How a strand and a helix grip a TonB domain

The surface at stake here is the exposed edge of a strand near the end of the target chain, together with the greasy ground beside it, where aromatic residues, prolines and helix side chains lie close together. The target is the C-terminal region of a possible energy transducer TonB from an unclassified Marinobacter; TonB proteins carry energy from the inner membrane to transporters in the outer membrane. All structures and all effects on binding described here are computed, not measured.

Target sequence: MRHLSAYRDYPRRARRLGLQGTPVVMFEFDRAGQLLSYRLLEGSPHRILDDAALNMLKQASPFPPVPDDMTSETFRFQLPVAFQLR

Starting binder: SIKAEVKVKGKFLNPDSNKKFQKELVDELTEVLQKKLKKQLPEIIKEIEKELEELEDEDEDEDEDEDED

Predicted complex (target, then binder):
């Protein structure tokens, strides 16, 4: 049968699940907002979503300056990035 | 039509977090994410749909042992 027919027979719920994902990224930055490190804590089903989250994080640096009431020298931020494509 | 949404949740792992600053950072990252997603969306959808189509085709093709006799 045709390839398109096989794709349409795929259950809608499973196809919808395949069009989304939530990579979890962790990054560290200093008080000036400079990115020190980053890594992927959890991958999504699709590497292109993982790559998008990481590249976007790099482009968002420098981050806003940290207020004085946060007294640590470095800051760790866990960032789940939920993609939903409908 | 295809809609693309990105939702960012974020939290500091430091013990003395500041919720106001946390929200500001999440809001800024959400804006950056959504803009990049809009630009990359056609490519992202194409790659994901290609992956799903390949999986369905491979699931239908059971490996047959070829008789070489």
């Amino acid at each position: 049968m045709r390839h398109l027919s096989a794709y349409r027979d795929y259950p809608r719920r499973a196809r919808r699940l395949g069009l989304q994902g939530t990579p979890v990224v962790m990054f560290e930055f200093d008080r000036a907002g400079q990115l020190l490190s980053y890594r992927l804590l959890e991958g999504s089903p699709h590497r292109i979503l993982d790559d998008a989250a990481l590249n976007m994080l790099k482009q968002a640096s420098p981050f806003p300056p940290v207020p004085d009431d946060m007294t640590s020298e470095t800051f760790r931020f866990q960032l789940p990035v939920a993609f939903q494509l409908r | 039509s295809i809609k693309a949404e990105v939702k960012v949740k974020g939290k500091f792992l430091n013990p003395d977090s500041n919720k106001k600053f946390q929200k500001e950072l999440v809001d800024e990252l959400t804006e950056v994410l959504q803009k990049k997603l809009k630009k990359q969306l056609p490519e992202i959808i194409k790659e994901i749909e290609k992956e799903l189509e390949e999986l369905e085709d491979e699931d239908e093709d059971e490996d047959e042992d070829e008789d070489e006799d």

The binder is a 69-residue minibinder. Its first strand runs along target residues 78 to 84, pairing backbone to backbone through Glu5, Lys7, Lys9 and Lys11. Its long helix lays Phe21, Leu25, Leu29, Leu33 and Leu37 across the target's hydrophobic ground, and an acidic tail follows. This design is the first reference.

The first candidate carries two helix swaps: aspartate in place of Glu28, which rests on the target's Pro64, and threonine in place of Leu33, which touches target Met56 and Val81. The prediction is essentially unchanged binding, so the reference stays. Asp28 only grazes Pro64, while Thr33 touches Met56 and Phe83. Threonine is smaller and more polar than leucine, but it still finds hydrophobic neighbors, which may be why little is lost.

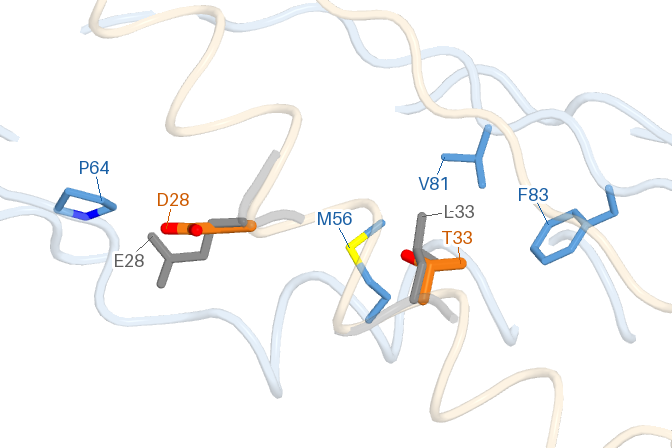
Threonine in place of Leu33 and aspartate in place of Glu28, with target residues Met56, Pro64, Val81 and Phe83; old side chains are gray, new ones orange and the target's residues blue. The close-ups each come from a single predicted structure, whose polar contacts are dashed; only those that persist from model to model count as bonds in the text.

Next come glycine in place of Ser17, aspartate in place of Gln40, alanine in place of Leu52 and glutamate in place of Asp57. The old residues make only slight contact, with target Met70, Ala52, Arg15 and His3 respectively. This candidate is predicted to bind about as well as the reference, which is kept. Ala52 now touches target Leu17, Gly17 still grazes Met70, and Asp40 and Glu57 reach nothing. Positions with so little contact probably had little to lose.

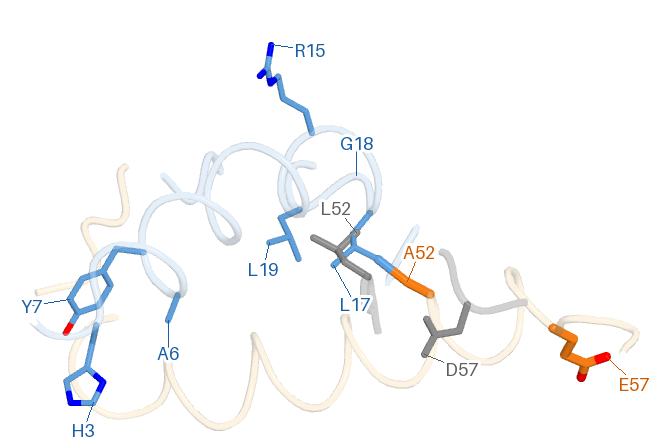
Alanine in place of Leu52 and glutamate in place of Asp57, near target residues His3, Tyr7, Arg15 and Leu17.

Three strand swaps follow, methionine in place of Lys7, valine in place of Lys9 and leucine in place of Lys11, along with phenylalanine in place of Leu52 on the helix. The lysines pair through their backbones with target Ala82, Pro80 and Gln78; Leu52 grazes Arg15. The candidate is expected to be a weaker binder and is dropped. The binder shifts on the target: Met7 and Val9 keep their pairing, but Leu11 trades its own for contact with Phe77 and Leu79, and Phe52 meets Arg13 and Leu17. Phe12 also loses target Phe29, Met70 and Phe75, a loss of aromatic contact that may explain the result.

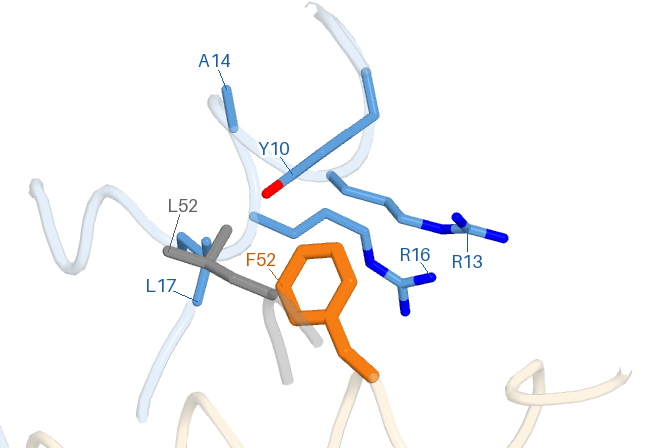
Phenylalanine in place of Leu52, with the old binder laid onto the new pose and target residues Tyr10, Arg13, Ala14 and Leu17 drawn.

Another candidate puts alanine in place of Val6, isoleucine in place of Leu13, lysine in place of Glu28 and leucine in place of Ile44. Val6 touches target Phe83; Leu13 touches Arg76 and Gln78 and pairs with Arg76 through its backbone; Glu28 rests on Pro64 and Ile44 on Ile48. Together the swaps are predicted to impair binding, and the reference stands. All four new residues keep their old contacts, and Ile13 adds Met26. Nearby, though, unchanged Asn14 loses its hydrogen bonds to Ser72 and to the backbone of Thr74, a plausible part of the cost.

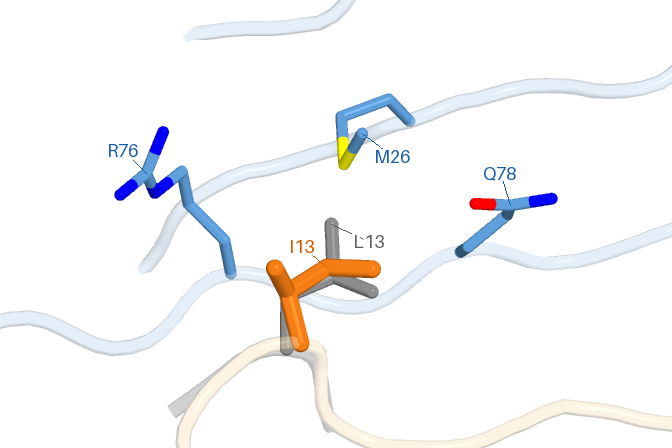
Isoleucine in place of Leu13, beside target residues Met26, Arg76 and Gln78.

Phenylalanine in place of Leu52 returns, now with phenylalanine in place of Ile2, which touches target Arg86. No real change in affinity is expected, and the reference remains. Phe2 moves to Leu85, while Phe52 touches Arg13, Ala14 and Leu17. The extra aromatic surface may lie too near the rim to add much.

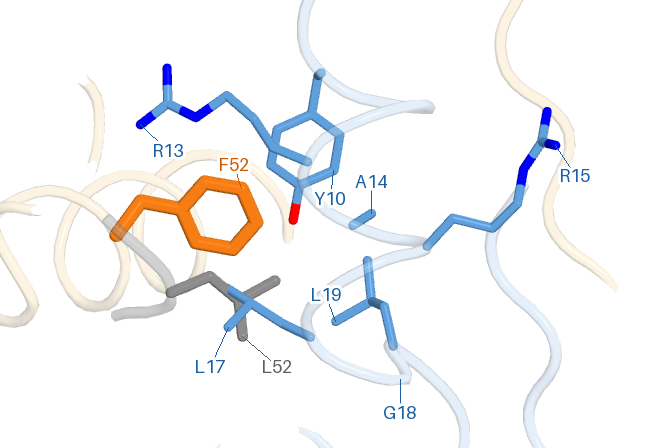
Phenylalanine in place of Leu52, with target residues Arg13, Ala14, Arg15 and Leu17.

Now glutamine replaces Lys3, isoleucine replaces Lys11 and tyrosine replaces Ile48. Lys3 and Lys11 pair through their backbones with target Arg86 and Gln78; Ile48 touches Leu19, His46, Ile48 and Leu49. The computed binding stays level, and so does the reference. Both backbone pairings survive, which fits with side chains mattering less there. Tyr48 keeps Leu19 and His46 but gives up the other two.

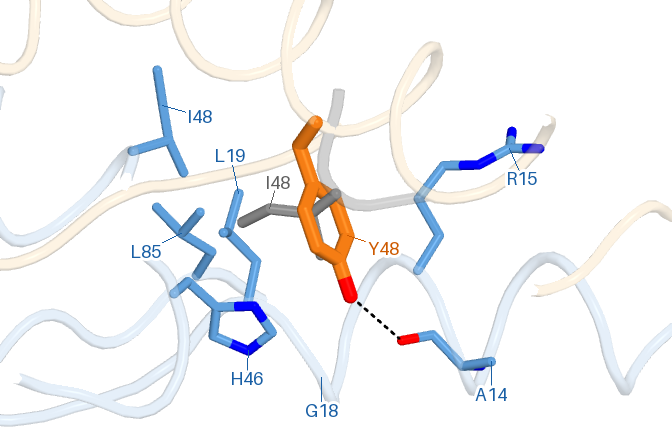
Tyrosine in place of Ile48, facing target residues Leu19, His46 and Ile48.

The next candidate has asparagine in place of Lys36, isoleucine in place of Glu49 and tyrosine in place of Asp61. Lys36 touches target Met56 and Gln59 and hydrogen-bonds to Gln59; the other two touch nothing. This set is predicted to improve binding and becomes the new reference. Asn36 keeps the hydrogen bond, Ile49 now touches the target's Tyr10, and Tyr61 remains free. A hydrophobic side chain meeting an aromatic ring may help, though the three swaps were not separated.

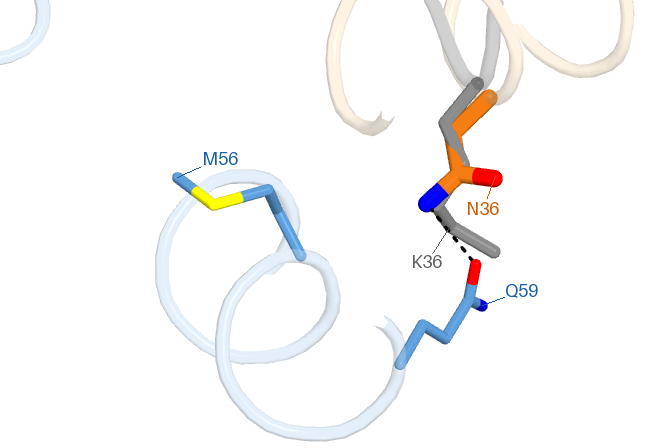
Asparagine in place of Lys36, with target residues Met56 and Gln59.

On that reference, tryptophan goes in place of Phe12, leucine in place of Gln22 and valine in place of Glu53. Phe12 sits among target Phe29, Met70, Phe75 and Phe77; Gln22 lies on Phe77; Glu53 is free. Binding is predicted to weaken, so all three are discarded. Trp12 and Leu22 hold the same contacts as before, and Val53 makes none. The contacts offer no clear explanation, beyond Phe21 losing its touch on Pro65.

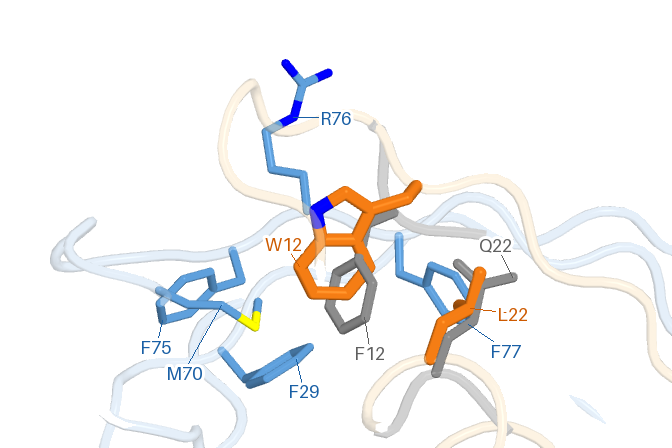
Tryptophan in place of Phe12 and leucine in place of Gln22, around target residues Phe29, Met70, Phe75 and Phe77.

Four swaps come next: glutamine in place of Glu5, isoleucine in place of Val8, phenylalanine in place of Leu33 and leucine in place of Ile45. Glu5 pairs through its backbone with target Gln84, Val8 touches Leu79, Leu33 touches Met56 and Phe83, and Ile45 touches Leu19 and Leu85. The candidate is expected to be a stronger binder and takes over as the reference. Gln5 and Ile8 keep their contacts, and Leu45 keeps only Leu85. Phe33 reaches Ala53, Met56, Leu57 and Val81, so its larger hydrophobic surface is a likely contributor.

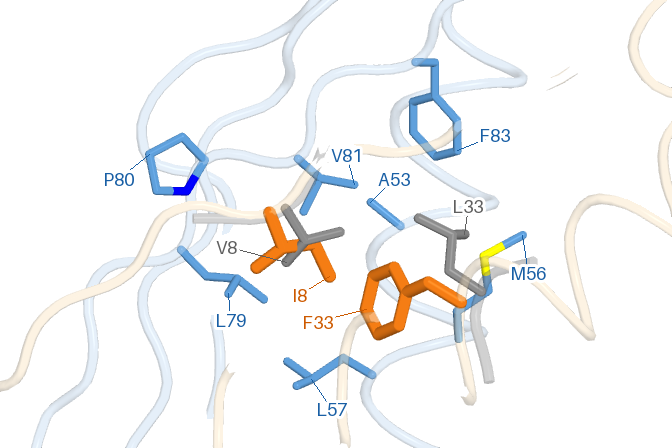
Phenylalanine in place of Leu33 and isoleucine in place of Val8, with target residues Ala53, Met56, Leu57, Leu79 and Val81.

Leucine in place of Phe21 is now paired with aspartate in place of Leu37. Phe21 touches target Phe29, Pro64, Pro65, Val66, Pro67 and Met70; Leu37 touches Phe83 and Leu85. Binding is predicted to suffer badly, and the reference holds. The model no longer places the binder dependably, so there are no new contacts to read. Putting a charge at a hydrophobic site is a reasonable suspect, but the loss of the aromatic ring cannot be ruled out.

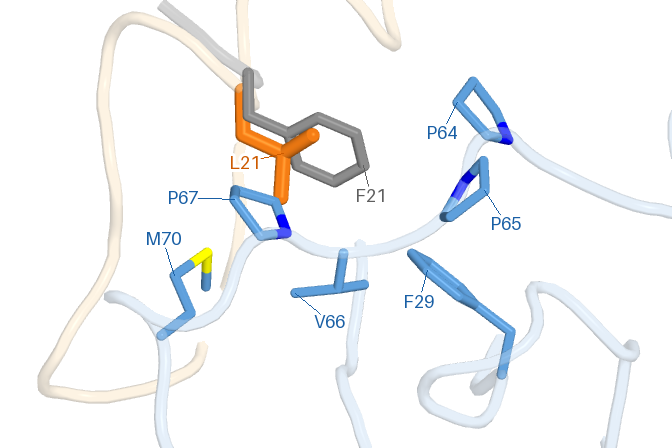
Leucine in place of Phe21, with target residues Phe29, Pro64, Pro65, Val66, Pro67 and Met70.

Two swaps near the ends of the first strand follow: aspartate in place of Ile2, which touches target Arg86, and glutamate in place of Asn14, which touches Phe75 and hydrogen-bonds to the backbone of Thr74 and Arg76. The pair is predicted to improve binding and gives a new reference. Asp2 only grazes Arg86. Glu14 keeps Phe75 and the bond to Arg76's backbone, loses the one to Thr74, and forms a salt bridge with Arg76. That attraction between opposite charges probably helps, though Asp2 came along with it.

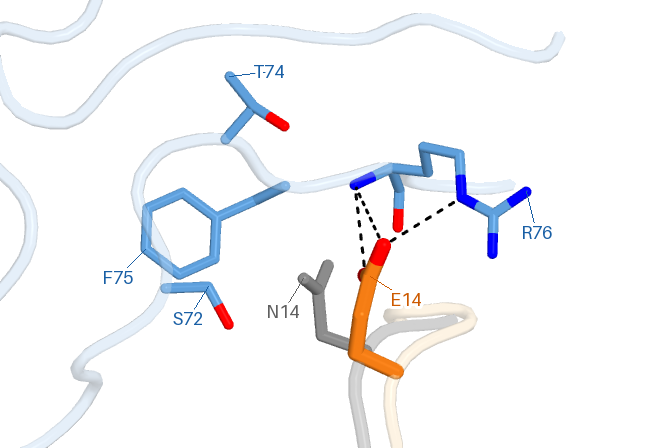
Glutamate in place of Asn14, with target residues Ser72, Thr74, Phe75 and Arg76.

Glutamine in place of Asn36, valine in place of Glu51, asparagine in place of Asp65 and valine in place of Glu68 make up the next set. Asn36 touches target Met56 and hydrogen-bonds to Gln59, Glu51 hydrogen-bonds to His46, Asp65 forms a salt bridge with Arg2, and Glu68 is free. Affinity is expected to hold steady, and the reference is retained. Gln36 keeps its partners and also rests on Gln59, while the other three touch nothing. The lost polar links may therefore contribute little.

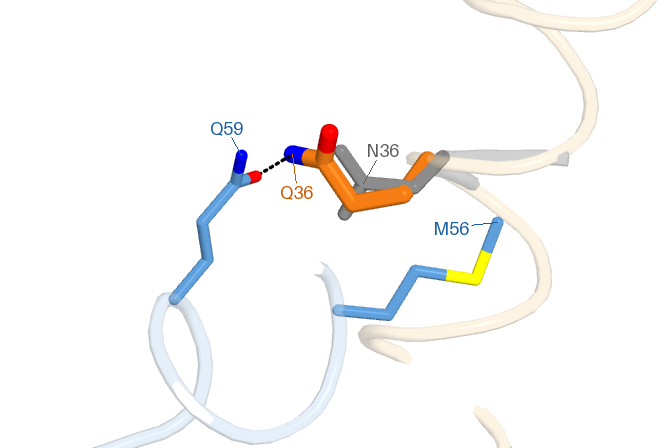
Glutamine in place of Asn36, with target residues Met56 and Gln59.

Next, glutamate replaces Asp16, aspartate replaces Leu25, methionine replaces Gln40 and lysine replaces Glu62. Asp16 touches target Met70 and hydrogen-bonds to the backbone of Thr71; Leu25 sits against Phe29, Phe63 and Phe77; Gln40 grazes Ala52 and Met56; Glu62 is free. This is expected to reduce affinity sharply, and the set is rejected. The binder shifts, Glu16 only grazes Arg76, Met40 gains Met56, Gln59 and Ala60, and Lys62 stays free. Asp25 ends up near the target's Asp69, where like charges repel, a likely part of the problem.

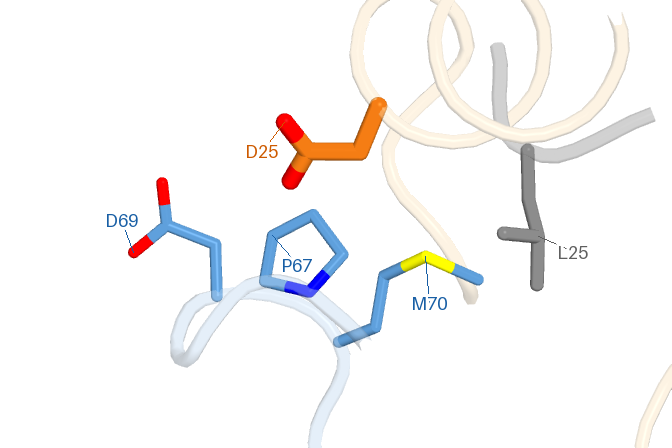
Aspartate in place of Leu25, with the old binder laid onto the new pose and target residues Pro67, Asp69 and Met70 drawn.

Alanine in place of Val6 reappears, with tyrosine in place of Asn18 and tryptophan in place of Phe21. Val6 touches target Phe83, Asn18 touches Met70 and hydrogen-bonds to Asp69, and Phe21 covers Phe29 and the stretch from Pro64 to Met70. The candidate is predicted to bind far more weakly; the reference stays. Ala6 touches nothing, and Tyr18 keeps only Met70. Trp21 keeps most of its contacts and adds hydrogen bonds to the backbone of Pro64 and Pro65, but Phe12 loses Phe29 and Met70. The bulkier tryptophan may be crowding its neighbors.

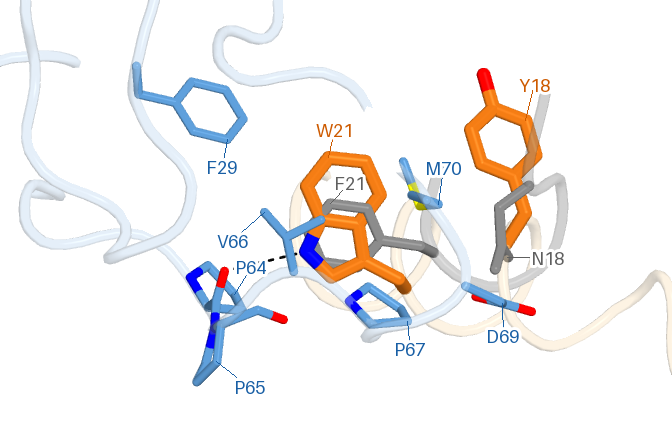
Tryptophan in place of Phe21 and tyrosine in place of Asn18, with target residues Phe29, Pro64, Pro67, Asp69 and Met70.

The strand is revisited with phenylalanine in place of Lys7 and arginine in place of Lys9, plus isoleucine in place of Glu51 and leucine in place of Asp57. Lys7 and Lys9 pair through their backbones with target Ala82 and Pro80, Glu51 hydrogen-bonds to His46, and Asp57 is free. A weaker binder is expected, so nothing is carried forward. Both pairings persist, and Phe7 adds Gln84. Ile51 only grazes His46, Leu57 is idle, and Asn36 loses its hydrogen bond to Gln59. Those lost bonds may matter, but the contacts do not settle it.

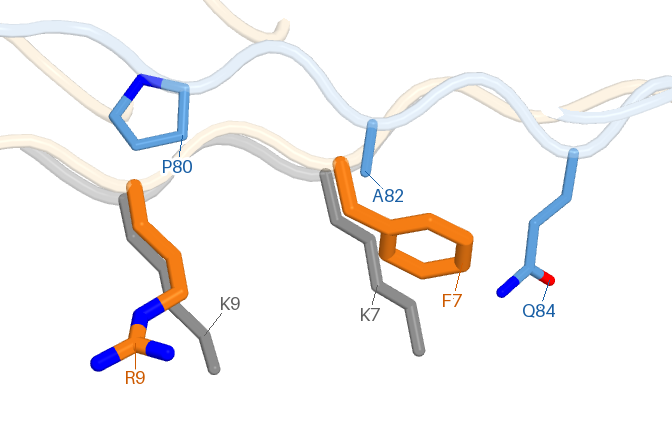
Phenylalanine in place of Lys7 and arginine in place of Lys9, with target residues Pro80, Ala82 and Gln84.

Another set places proline in place of Ala4, alanine in place of Lys11, proline in place of Leu45 and leucine in place of Ile48. Ala4 and Leu45 touch target Leu85, Lys11 pairs through its backbone with Gln78, and Ile48 touches Leu19, His46, Ile48 and Leu49. Binding is predicted to be severely impaired, and the reference is unchanged. Pro4 and Ala11 hold their contacts, Pro45 merely grazes Ile48, and Leu48 keeps only Leu19. Proline fits poorly inside a helix, so Pro45 is a natural suspect.

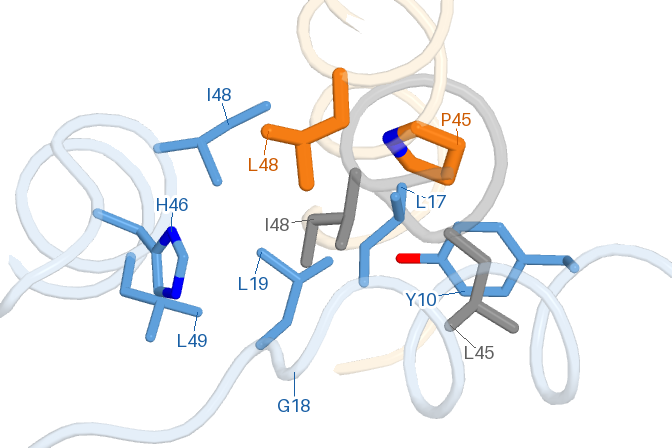
Leucine in place of Ile48 and proline in place of Leu45, with target residues Leu19, His46, Ile48 and Leu49.

Finally, proline goes in place of Lys9, which pairs through its backbone with target Pro80, and leucine in place of Phe33, which touches Ala53, Met56, Leu57 and Val81. A much weaker binder is expected, and the reference survives. Pro9 touches Pro80 without the backbone pairing, and Leu33 reaches only Met56 and Phe83. Proline is ill suited to strand pairing, which probably accounts for some of the loss, with the smaller side chain at 33 perhaps adding to it.

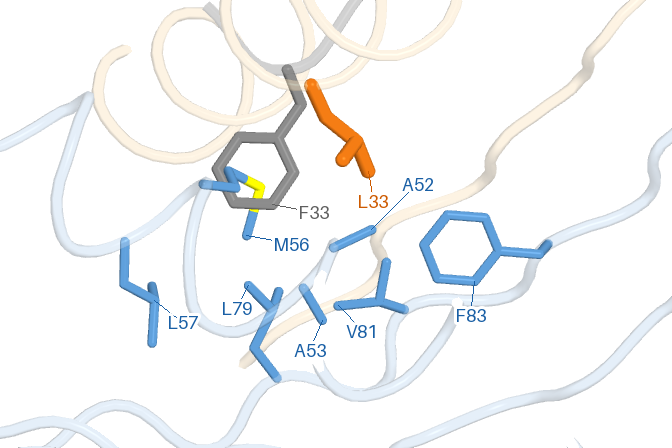
Leucine in place of Phe33, with target residues Ala53, Met56, Leu57, Val81 and Phe83.

The best design overall is thus the candidate that brought in Asp2 and Glu14, on top of the two earlier sets that were carried forward. It is predicted to bind far more strongly than the starting binder.

Final binder: SDKAQVKIKGKFLEPDSNKKFQKELVDELTEVFQKNLKKQLPEILKEIIKELEELEDEDEYEDEDEDED

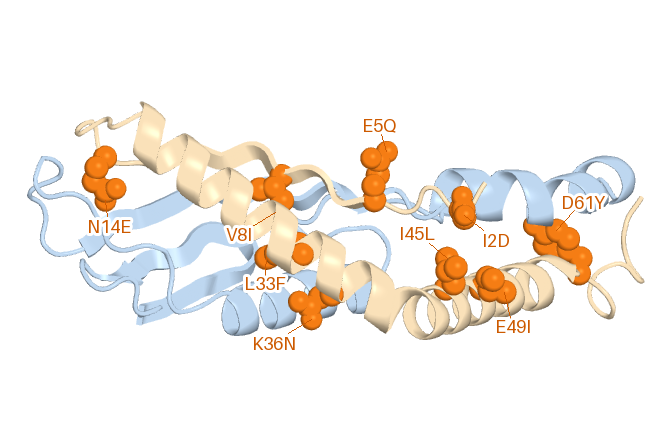
The whole final complex, with the target in pale blue, the binder in pale orange and the side chains that differ from the start as orange spheres.

What this target wants, so far as the predictions go, is a paired strand and a greasy helix. At binder positions 5, 7, 9 and 11 the backbone does the visible work. Isoleucine at 11 and glutamine at 5 appear in sets that hold or gain, but proline at 9 is best avoided, and heavier changes to the lysines came only in sets that lost. Phe12 and Phe21 serve the aromatic and proline-rich ground; every replacement tried there sat in a losing set. Leu25 and Leu37 call for hydrophobic side chains, and the predictions disfavor acids there. Position 33 favors a large hydrophobic residue, with phenylalanine in the best design, although threonine was tolerated early on. Val6 looks preferable to alanine, again only from mixed sets. At position 14, glutamate suits the target's Arg76. Position 36 accepts asparagine or glutamine, both able to hydrogen-bond to Gln59. Near the helix's far end, position 52 is forgiving, while proline at 45 is a poor bet. Since most swaps were tested in company, these are leanings to test one at a time, not rules.